# A nanobody against a Methanobrevibacter STAS domain

The target is a STAS domain-containing protein from Methanobrevibacter.

Target sequence: MLINIGAEFGTHLETSEVAVELIDILNKIPKDDFIIDFKDVSFITMNFAQAYYNAKYQSEKRISEINISDEISVVMGAADEACNP

Starting nanobody (VHH) sequence: EVQLVESGGGLVQPGGSLRLSCAASGFDFILFSMSWVRQAPGKGLEWVATIYSTSRSTDYVDSVKGRFTISRDNAKKSLYLQMNSLRAEDTAVYYCAASAFGDDSDPTAANYRGQGTLVTVSS

A model of the two together, with the target as the first chain:
């Protein structure tokens, strides 16, 4: 299932609450596989990114990401390593 | 069974206001993005506005920005469109439409659409 999170939450993903809400919604959907499309996201914080990966790795859902820009990729990569050493 | 029932349409003079409602049932409303689409006489469907499932994000076609406000009440499973400063070109049948969470595909081709409510703006 393809999810445009920039459409749902805006172009700037700044809080841990947004990340938790996203994964909580995915956990309620009766599908097993999700592709999170970052095409409309221009900015994220470390608070968002860490909460995102913490919640993703605790979810039973298979979640992948596409269209992460180079700038966002740095922050996401750092958060991923911090949450999955 | 999915049902979307629009109401609130009618005849109004230019510069007037109307508030449209859409009552939804048969699906988990919080998991869907909701849109208004319209069809003017003899024309195709035109997207008007979308409110995403979290109610944090809205989007509008340029011709209605600043005049129309989309909103939703997740507890009442209802979608609304407040239309102000109405113009003759706003005359159309207005439909509510539902799309799955995070679906950014064309709302005029949404999986679920109601029967519509007629708005006529005439002096």
């Amino acid at each position: 299932m393809l999810i445009n999170i920039g459409a749902e939450f805006g172009t700037h993903l700044e809080t841990s609450e947004v990340a938790v809400e996203l994964i909580d919604i995915l956990n309620k959907i009766p599908k097993d596989d999700f592709i999170i499309d970052f095409k409309d996201v221009s900015f994220i914080t470390m608070n968002f990114a860490q909460a995102y990966y913490n919640a993703k790795y605790q979810s039973e859902k298979r979640i992948s990401e596409i269209n992460i820009s180079d700038e966002i990729s740095v922050v996401m990569g750092a958060a991923d390593e911090a949450c999955n050493p | 069974e999915v049902q979307l029932v629009e109401s609130g349409g009618g005849l109004v003079q230019p510069g007037g206001s109307l508030r449209l409602s859409c009552a939804a049932s048969g699906f988990d409303f919080i998991l869907f993005s909701m849109s208004w689409v319209r069809q003017a006489p003899g024309k195709g469907l035109e997207w008007v506005a979308t409110i995403y499932s979290t109610s944090r994000s809205t989007d509008y076609v340029d011709s209605v920005k600043g005049r129309f406000t989309i909103s939703r009440d997740n507890a009442k499973k209802s979608l609304y469109l407040q239309m102000n400063s109405l113009r003759a070109e706003d005359t159309a049948v207005y439909y509510c439409a539902a799309s799955a969470f995070g679906d950014d595909s064309d709302p005029t081709a949404a999986n679920y659409r109601g029967q519509g409510t007629l708005v006529t703006v005439s002096s």

All structures and binding effects described here are predicted by computation, and none has been measured in the laboratory.

## Polar contacts of CDR2 and CDR3

The first variant carries Ser53→Ala in the binder's CDR2 (numbering is sequential along each chain). Ser53 hydrogen-bonds to the target's Glu8 through both its backbone and its side chain. The change is predicted to stabilize the complex. Ala53 keeps the backbone bond, which suggests that the hydroxyl is dispensable, though the contacts do not explain the gain. This variant becomes the parent, the design on which changes are made and against which they are judged.

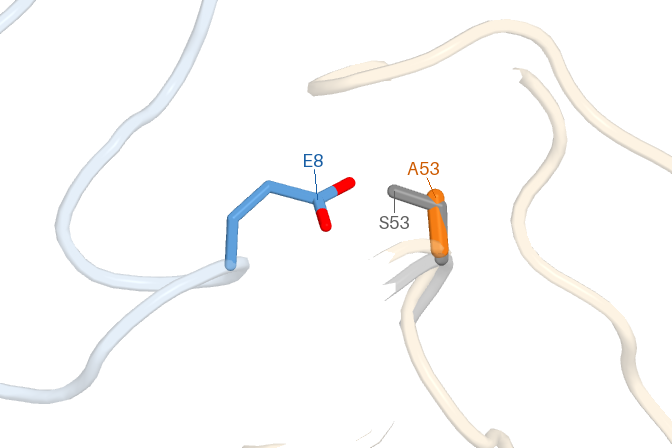
Ser53→Ala beside target Glu8, with the old side chain in gray, the new one in orange and the target in blue. Throughout, dashed lines are the polar contacts of just the one model drawn; a bond that most other predictions lack is treated as absent in the text.

In CDR3, Asp104→Asn alters a residue that packs and hydrogen-bonds with target Asn4, forms a salt bridge with Lys39 and lies near the like-charged Asp40. This is predicted to be damaging, and the variant has no reliable pose. Asparagine is similar in shape but neutral, so losing the attraction to Lys39 may cost more than relief from Asp40 returns.

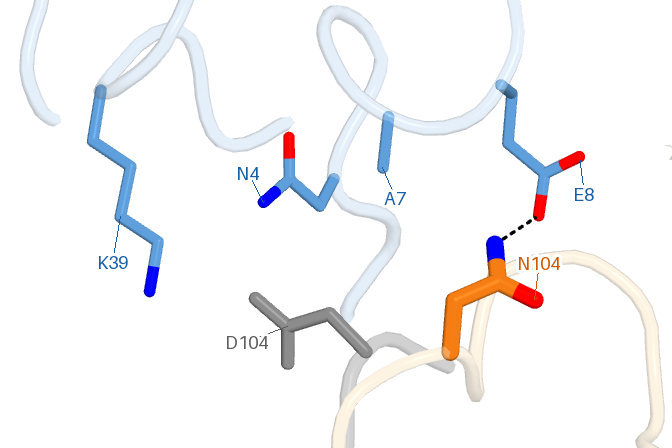
Asp104→Asn with target Asn4, Ala7, Glu8 and Lys39.

Thr54→Val replaces a hydroxyl with a methyl group in CDR2. The threonine hydrogen-bonds to the backbone of target Glu8 and rests against Phe9 and Glu21. Valine is predicted to destabilize the complex severely, and its placement is uncertain. Since the two side chains are nearly the same size, polarity is probably what matters.

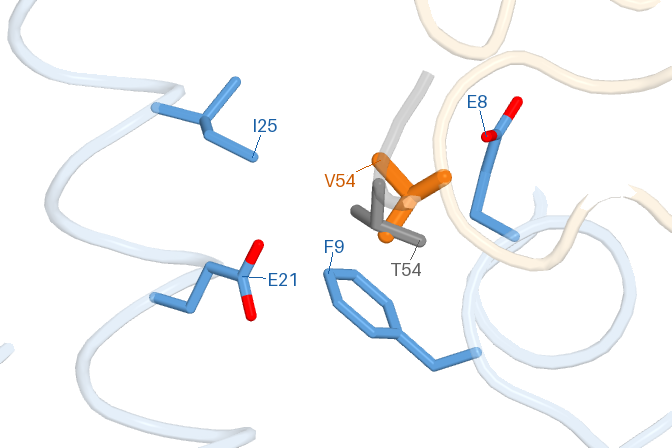
Thr54→Val with target Glu8, Phe9, Glu21 and Ile25.

## CDR3 against the target's strand and helices

Gly102→Leu adds a side chain where the binder's backbone hydrogen-bonds to the backbone of Asn4, in a target strand, and also to Glu8. The change is predicted to be highly damaging. No dependable pose emerges, but backbone pairing brings two chains very close, and there may be no room for leucine.

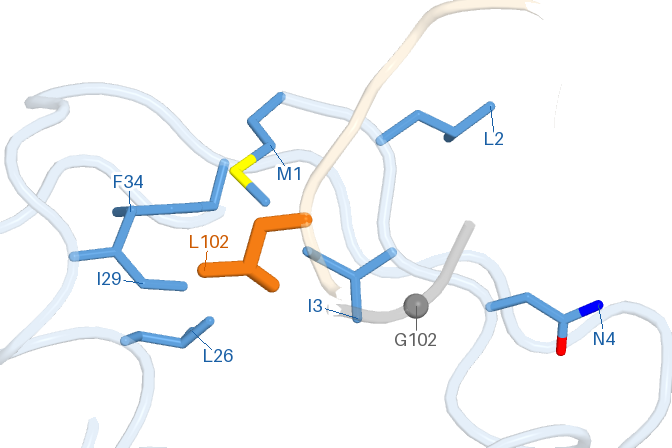
Gly102→Leu laid onto the parent's pose, with target residues including Met1, Leu2, Ile3 and Asn4.

Next door, Phe101→Trp enlarges a binder ring that nestles among the target's Ile3, Glu8, Phe9, Leu22, Ile25, Leu26 and Ile29. A large destabilization is predicted, with no trustworthy arrangement of the complex. Those residues make a mostly hydrophobic pocket, which may be too tight for tryptophan's fused rings.

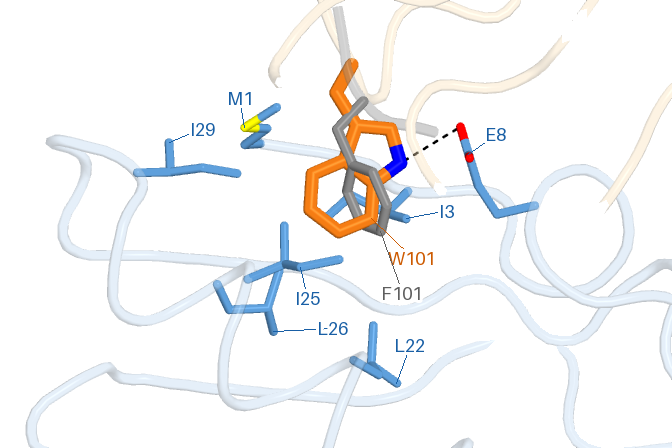
Phe101→Trp among target residues including Ile3, Leu22, Ile25, Leu26 and Ile29.

Phe101→His offers the same pocket a smaller, more polar ring. This too is predicted to be very damaging, and the new contacts cannot be assigned. Histidine would cover less nonpolar surface and bury nitrogens that need hydrogen-bond partners, so an aromatic ring alone seems insufficient.

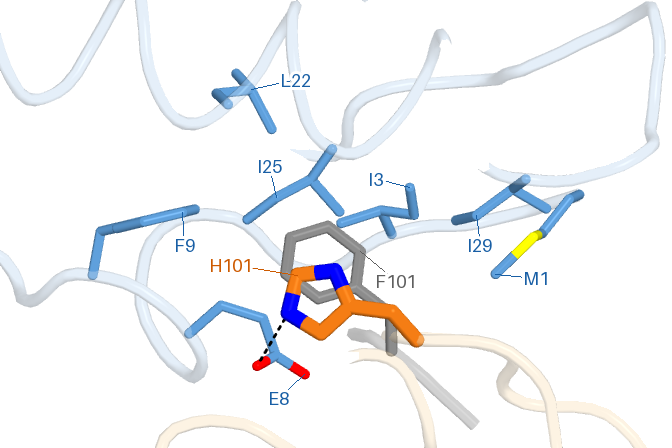
Phe101→His among target residues including Ile3, Phe9, Leu22, Ile25 and Ile29.

## Around target Glu8 and Phe9

In CDR1, Ser33→Lys puts a long, positive side chain in place of a serine that hydrogen-bonds to target Glu8. Lysine is predicted to destabilize the complex, and the pose becomes doubtful. Opposite charges attract, but binder residues 52, 53, 54, 101 and 102 already surround Glu8, and lysine may not fit among them.

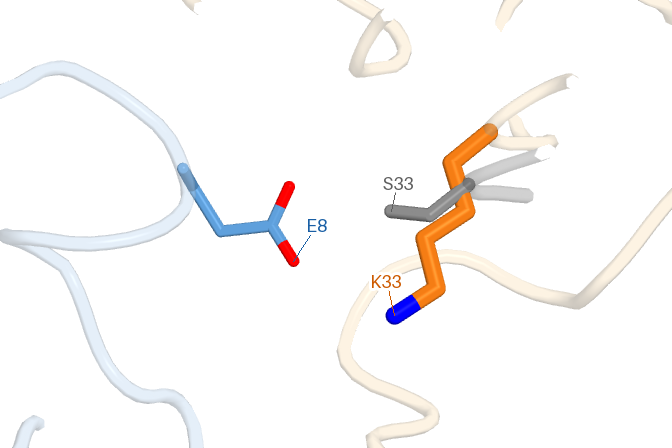
Ser33→Lys beside target Glu8.

Arg56→Leu changes a CDR2 residue that lies against target Phe9 and makes a salt bridge with Glu21. The predicted damage is large, and the binder cannot be placed with confidence. Leucine could in principle pack against Phe9, but it cannot pair with a glutamate, so the missing charge and reach are the likely causes.

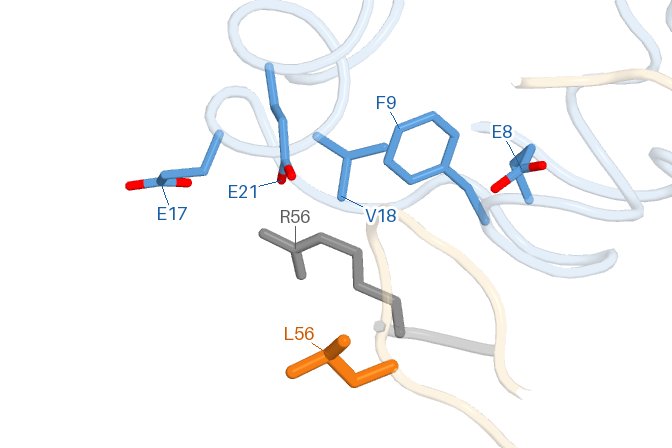
Arg56→Leu with target Glu8, Phe9, Glu17, Val18 and Glu21.

Phe101→Ile puts a branched aliphatic side chain where the binder's phenyl ring meets target Phe9 and the rest of the pocket. It is predicted to be damaging, though less so than tryptophan or histidine. The pose is again unreliable. Isoleucine plausibly suits the pocket's oily character without filling it as the flat ring does.

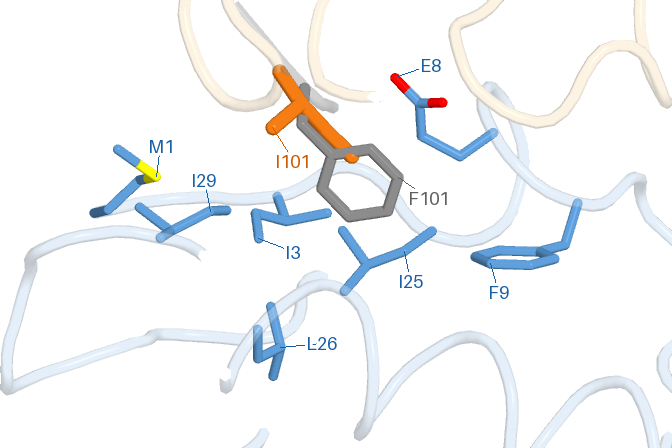
Phe101→Ile among target residues including Ile3, Phe9, Ile25, Leu26 and Ile29.

Gly102→Phe places a ring on the binder residue whose backbone bonds to target Asn4 and Glu8. This is predicted to destabilize the complex greatly, leaving no clear binding geometry. As with leucine, the simplest reading is that bulk keeps the two backbones apart.

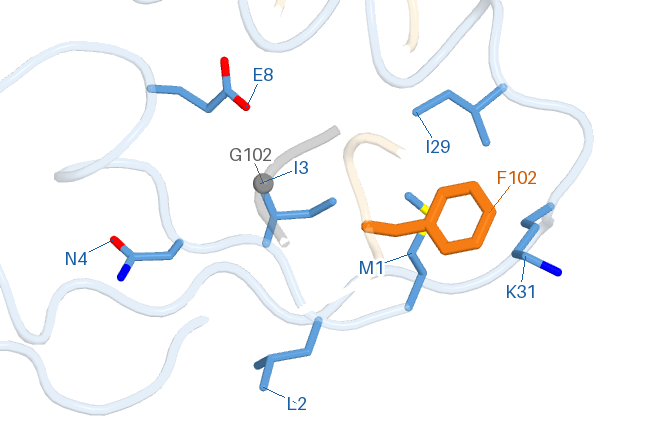
Gly102→Phe laid onto the parent's pose, with target residues including Leu2, Ile3, Asn4 and Glu8.

In CDR2, Tyr52→Ser shortens a side chain that packs against target Ala7 and Glu8. The change is predicted to be strongly advantageous. Ser52 still touches Glu8 and gains a hydrogen bond to its backbone, while the binder's Ser33 loses its own bond to Glu8. The short side chain probably brings a hydroxyl to the target backbone in a way that tyrosine cannot. This variant, with Ser52 and Ala53, is the new parent.

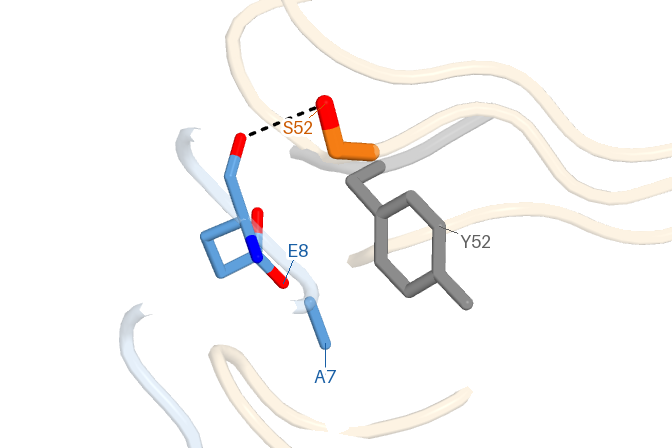
Tyr52→Ser beside target Ala7 and Glu8.

## CDR1 and CDR2 along the helices

Thr54→Val is now made in this parent, where the binder's threonine contacts target Phe9 and Glu21 but shows no hydrogen bond to Glu8. It is again predicted to be severely damaging, with no credible pose. Loss of that bond therefore cannot readily explain both results. A hydroxyl may simply be a better neighbor than a methyl group for the charged Glu21.

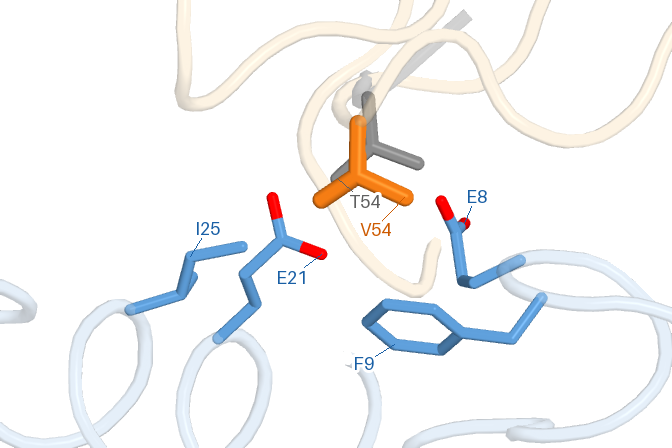
Thr54→Val in the Ser52 parent, with target Glu8, Phe9, Glu21 and Ile25.

Leu31→Ala trims a CDR1 side chain that leans on target Lys28 and Ile29. The complex is predicted to be sharply destabilized, and its geometry is uncertain. Alanine is probably too short to reach these residues. Because Ile29 also borders the binder's Phe101, the leucine may help extend that hydrophobic contact.

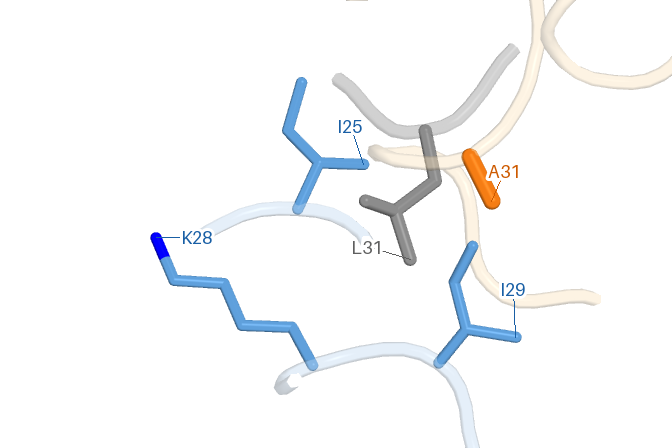
Leu31→Ala with target Ile25, Lys28 and Ile29.

Ser33→Lys is also made in this parent, where the binder's serine only grazes target Glu8. This time the change is predicted to be highly damaging, and no convincing pose results. With no serine hydrogen bond to lose, the trouble more likely comes from lysine itself, consistent with crowding around Glu8.

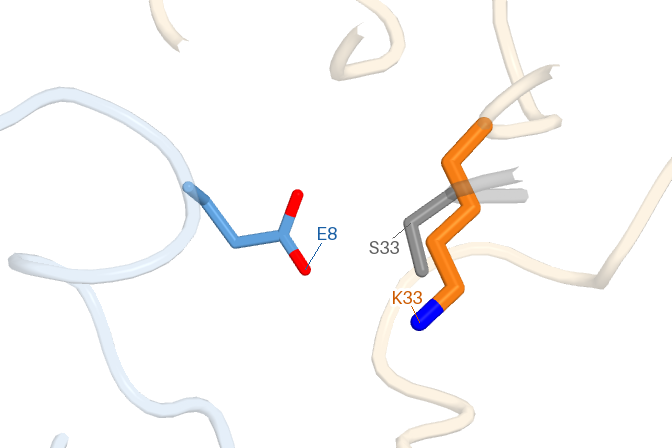
Ser33→Lys in the Ser52 parent, beside target Glu8.

Ser52→Thr adds a methyl group to the binder serine that touches target Glu8 and bonds to its backbone. Threonine is predicted to destabilize the complex. It still packs against Glu8 but loses the hydrogen bond, while binder Ser33 regains its bond to Glu8. Tyrosine shows the same pattern, which suggests that the bond from position 52 is the more valuable one and that, of these three residues, only serine has the shape to make it.

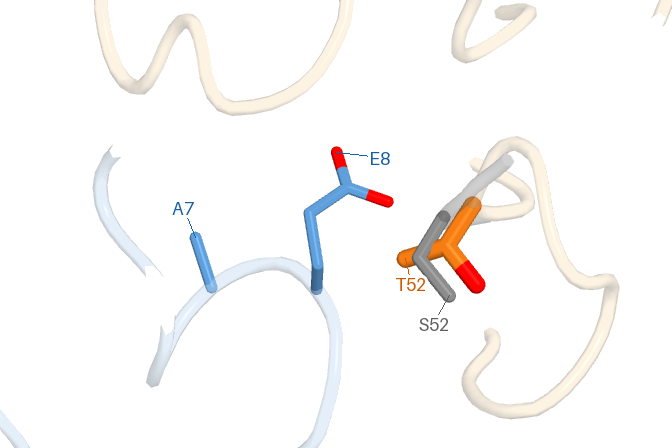
Ser52→Thr beside target Ala7 and Glu8.

## The hydrophobic pocket and its surroundings

Phe101→Asp puts a short, acidic side chain in place of the binder ring that contacts target Ile3, Leu22, Ile25 and their neighbors. Severe damage is predicted, and the variant cannot be positioned reliably. Aspartate would leave much of the pocket empty and bury a negative charge near Glu8. Taken together, the changes at 101 point to a need for both hydrophobicity and a close fit.

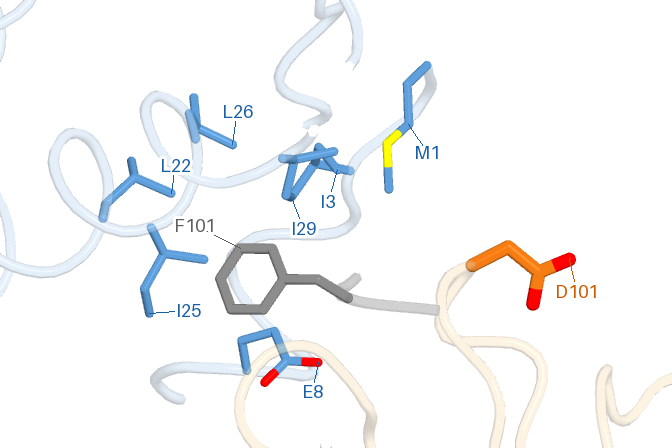
Phe101→Asp laid onto the parent's pose, with target residues including Ile3, Glu8, Leu22 and Ile25.

In CDR2, Ser57→Val replaces a residue that only brushes target Ala7 and Glu8 in this parent. The change is predicted to stabilize the complex. Val57 packs against target Phe9, so the gain likely comes from trading a little-used hydroxyl for a nonpolar contact. Val57 joins Ser52 and Ala53 in the parent.

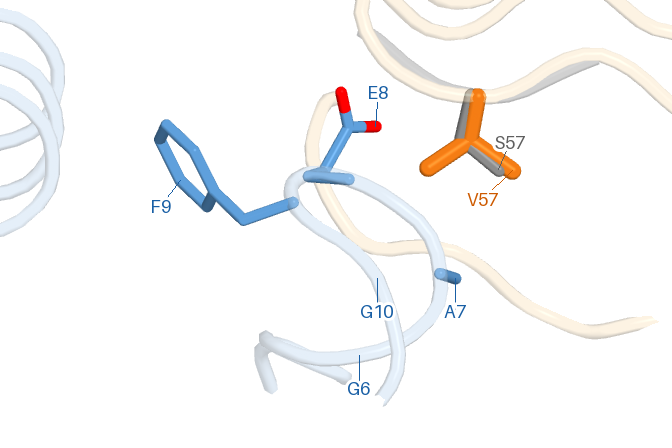
Ser57→Val with target Gly6, Ala7, Glu8, Phe9 and Gly10.

Asp104→Tyr brings a large, neutral ring to the CDR3 position that hydrogen-bonds to target Asn4 and pairs with Lys39. It is predicted to be very damaging. Tyr104 lies against Asn4 and Ala7, but the hydrogen bond and salt bridge are gone, and binder Leu31 loses its packing with target Ile29. As with asparagine, the missing charge probably matters, and the added bulk may also shift the binder.

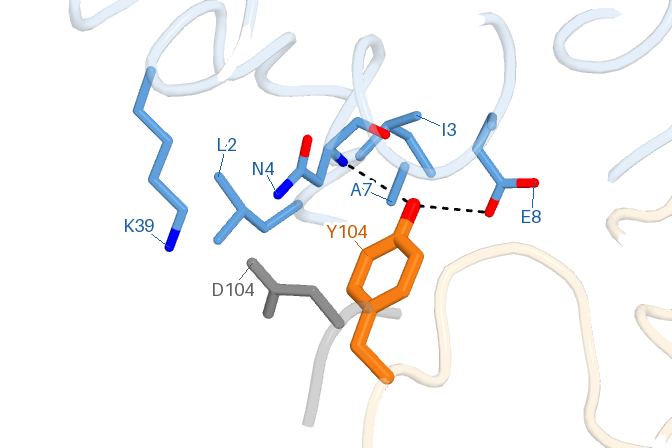
Asp104→Tyr with target residues including Asn4, Ala7, Glu8 and Lys39.

## The interface as a whole

The best design combines Tyr52→Ser, Ser53→Ala and Ser57→Val, all in CDR2. It is predicted to form a far more stable complex than the starting nanobody, and its interface is modelled with confidence.

Final nanobody sequence: EVQLVESGGGLVQPGGSLRLSCAASGFDFILFSMSWVRQAPGKGLEWVATISATSRVTDYVDSVKGRFTISRDNAKKSLYLQMNSLRAEDTAVYYCAASAFGDDSDPTAANYRGQGTLVTVSS

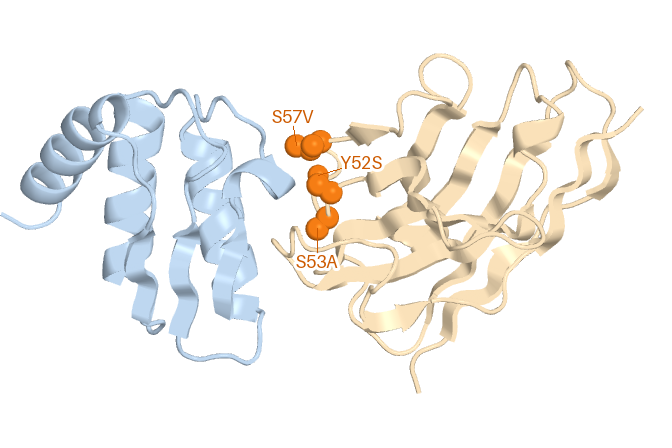
The whole final complex, with the target in pale blue, the binder in pale orange and the side chains of Ser52, Ala53 and Val57 as orange spheres.

In CDR3, the predictions favor phenylalanine at 101 for the target's hydrophobic pocket, glycine at 102 for backbone pairing with target Asn4, and a negatively charged aspartate at 104 to engage Asn4 and Lys39. In CDR1, they favor a leucine-sized hydrophobic residue at 31 against target Lys28 and Ile29, and a small residue at 33.

In CDR2, they favor compact residues around target Glu8: serine at 52 and threonine at 54, both bonded to its backbone in the final model, and alanine at 53, which bonds through its own backbone. Arginine at 56 supplies a positive partner for target Glu21, and valine at 57 adds nonpolar contact with Phe9.

The predictions argue against bulk at 52 or 102, lysine at 33, a shortened side chain at 31, loss of the hydroxyl at 54, and loss of the charge at 56 or 104. At 101, larger, smaller and more polar replacements are all expected to bind less well than phenylalanine.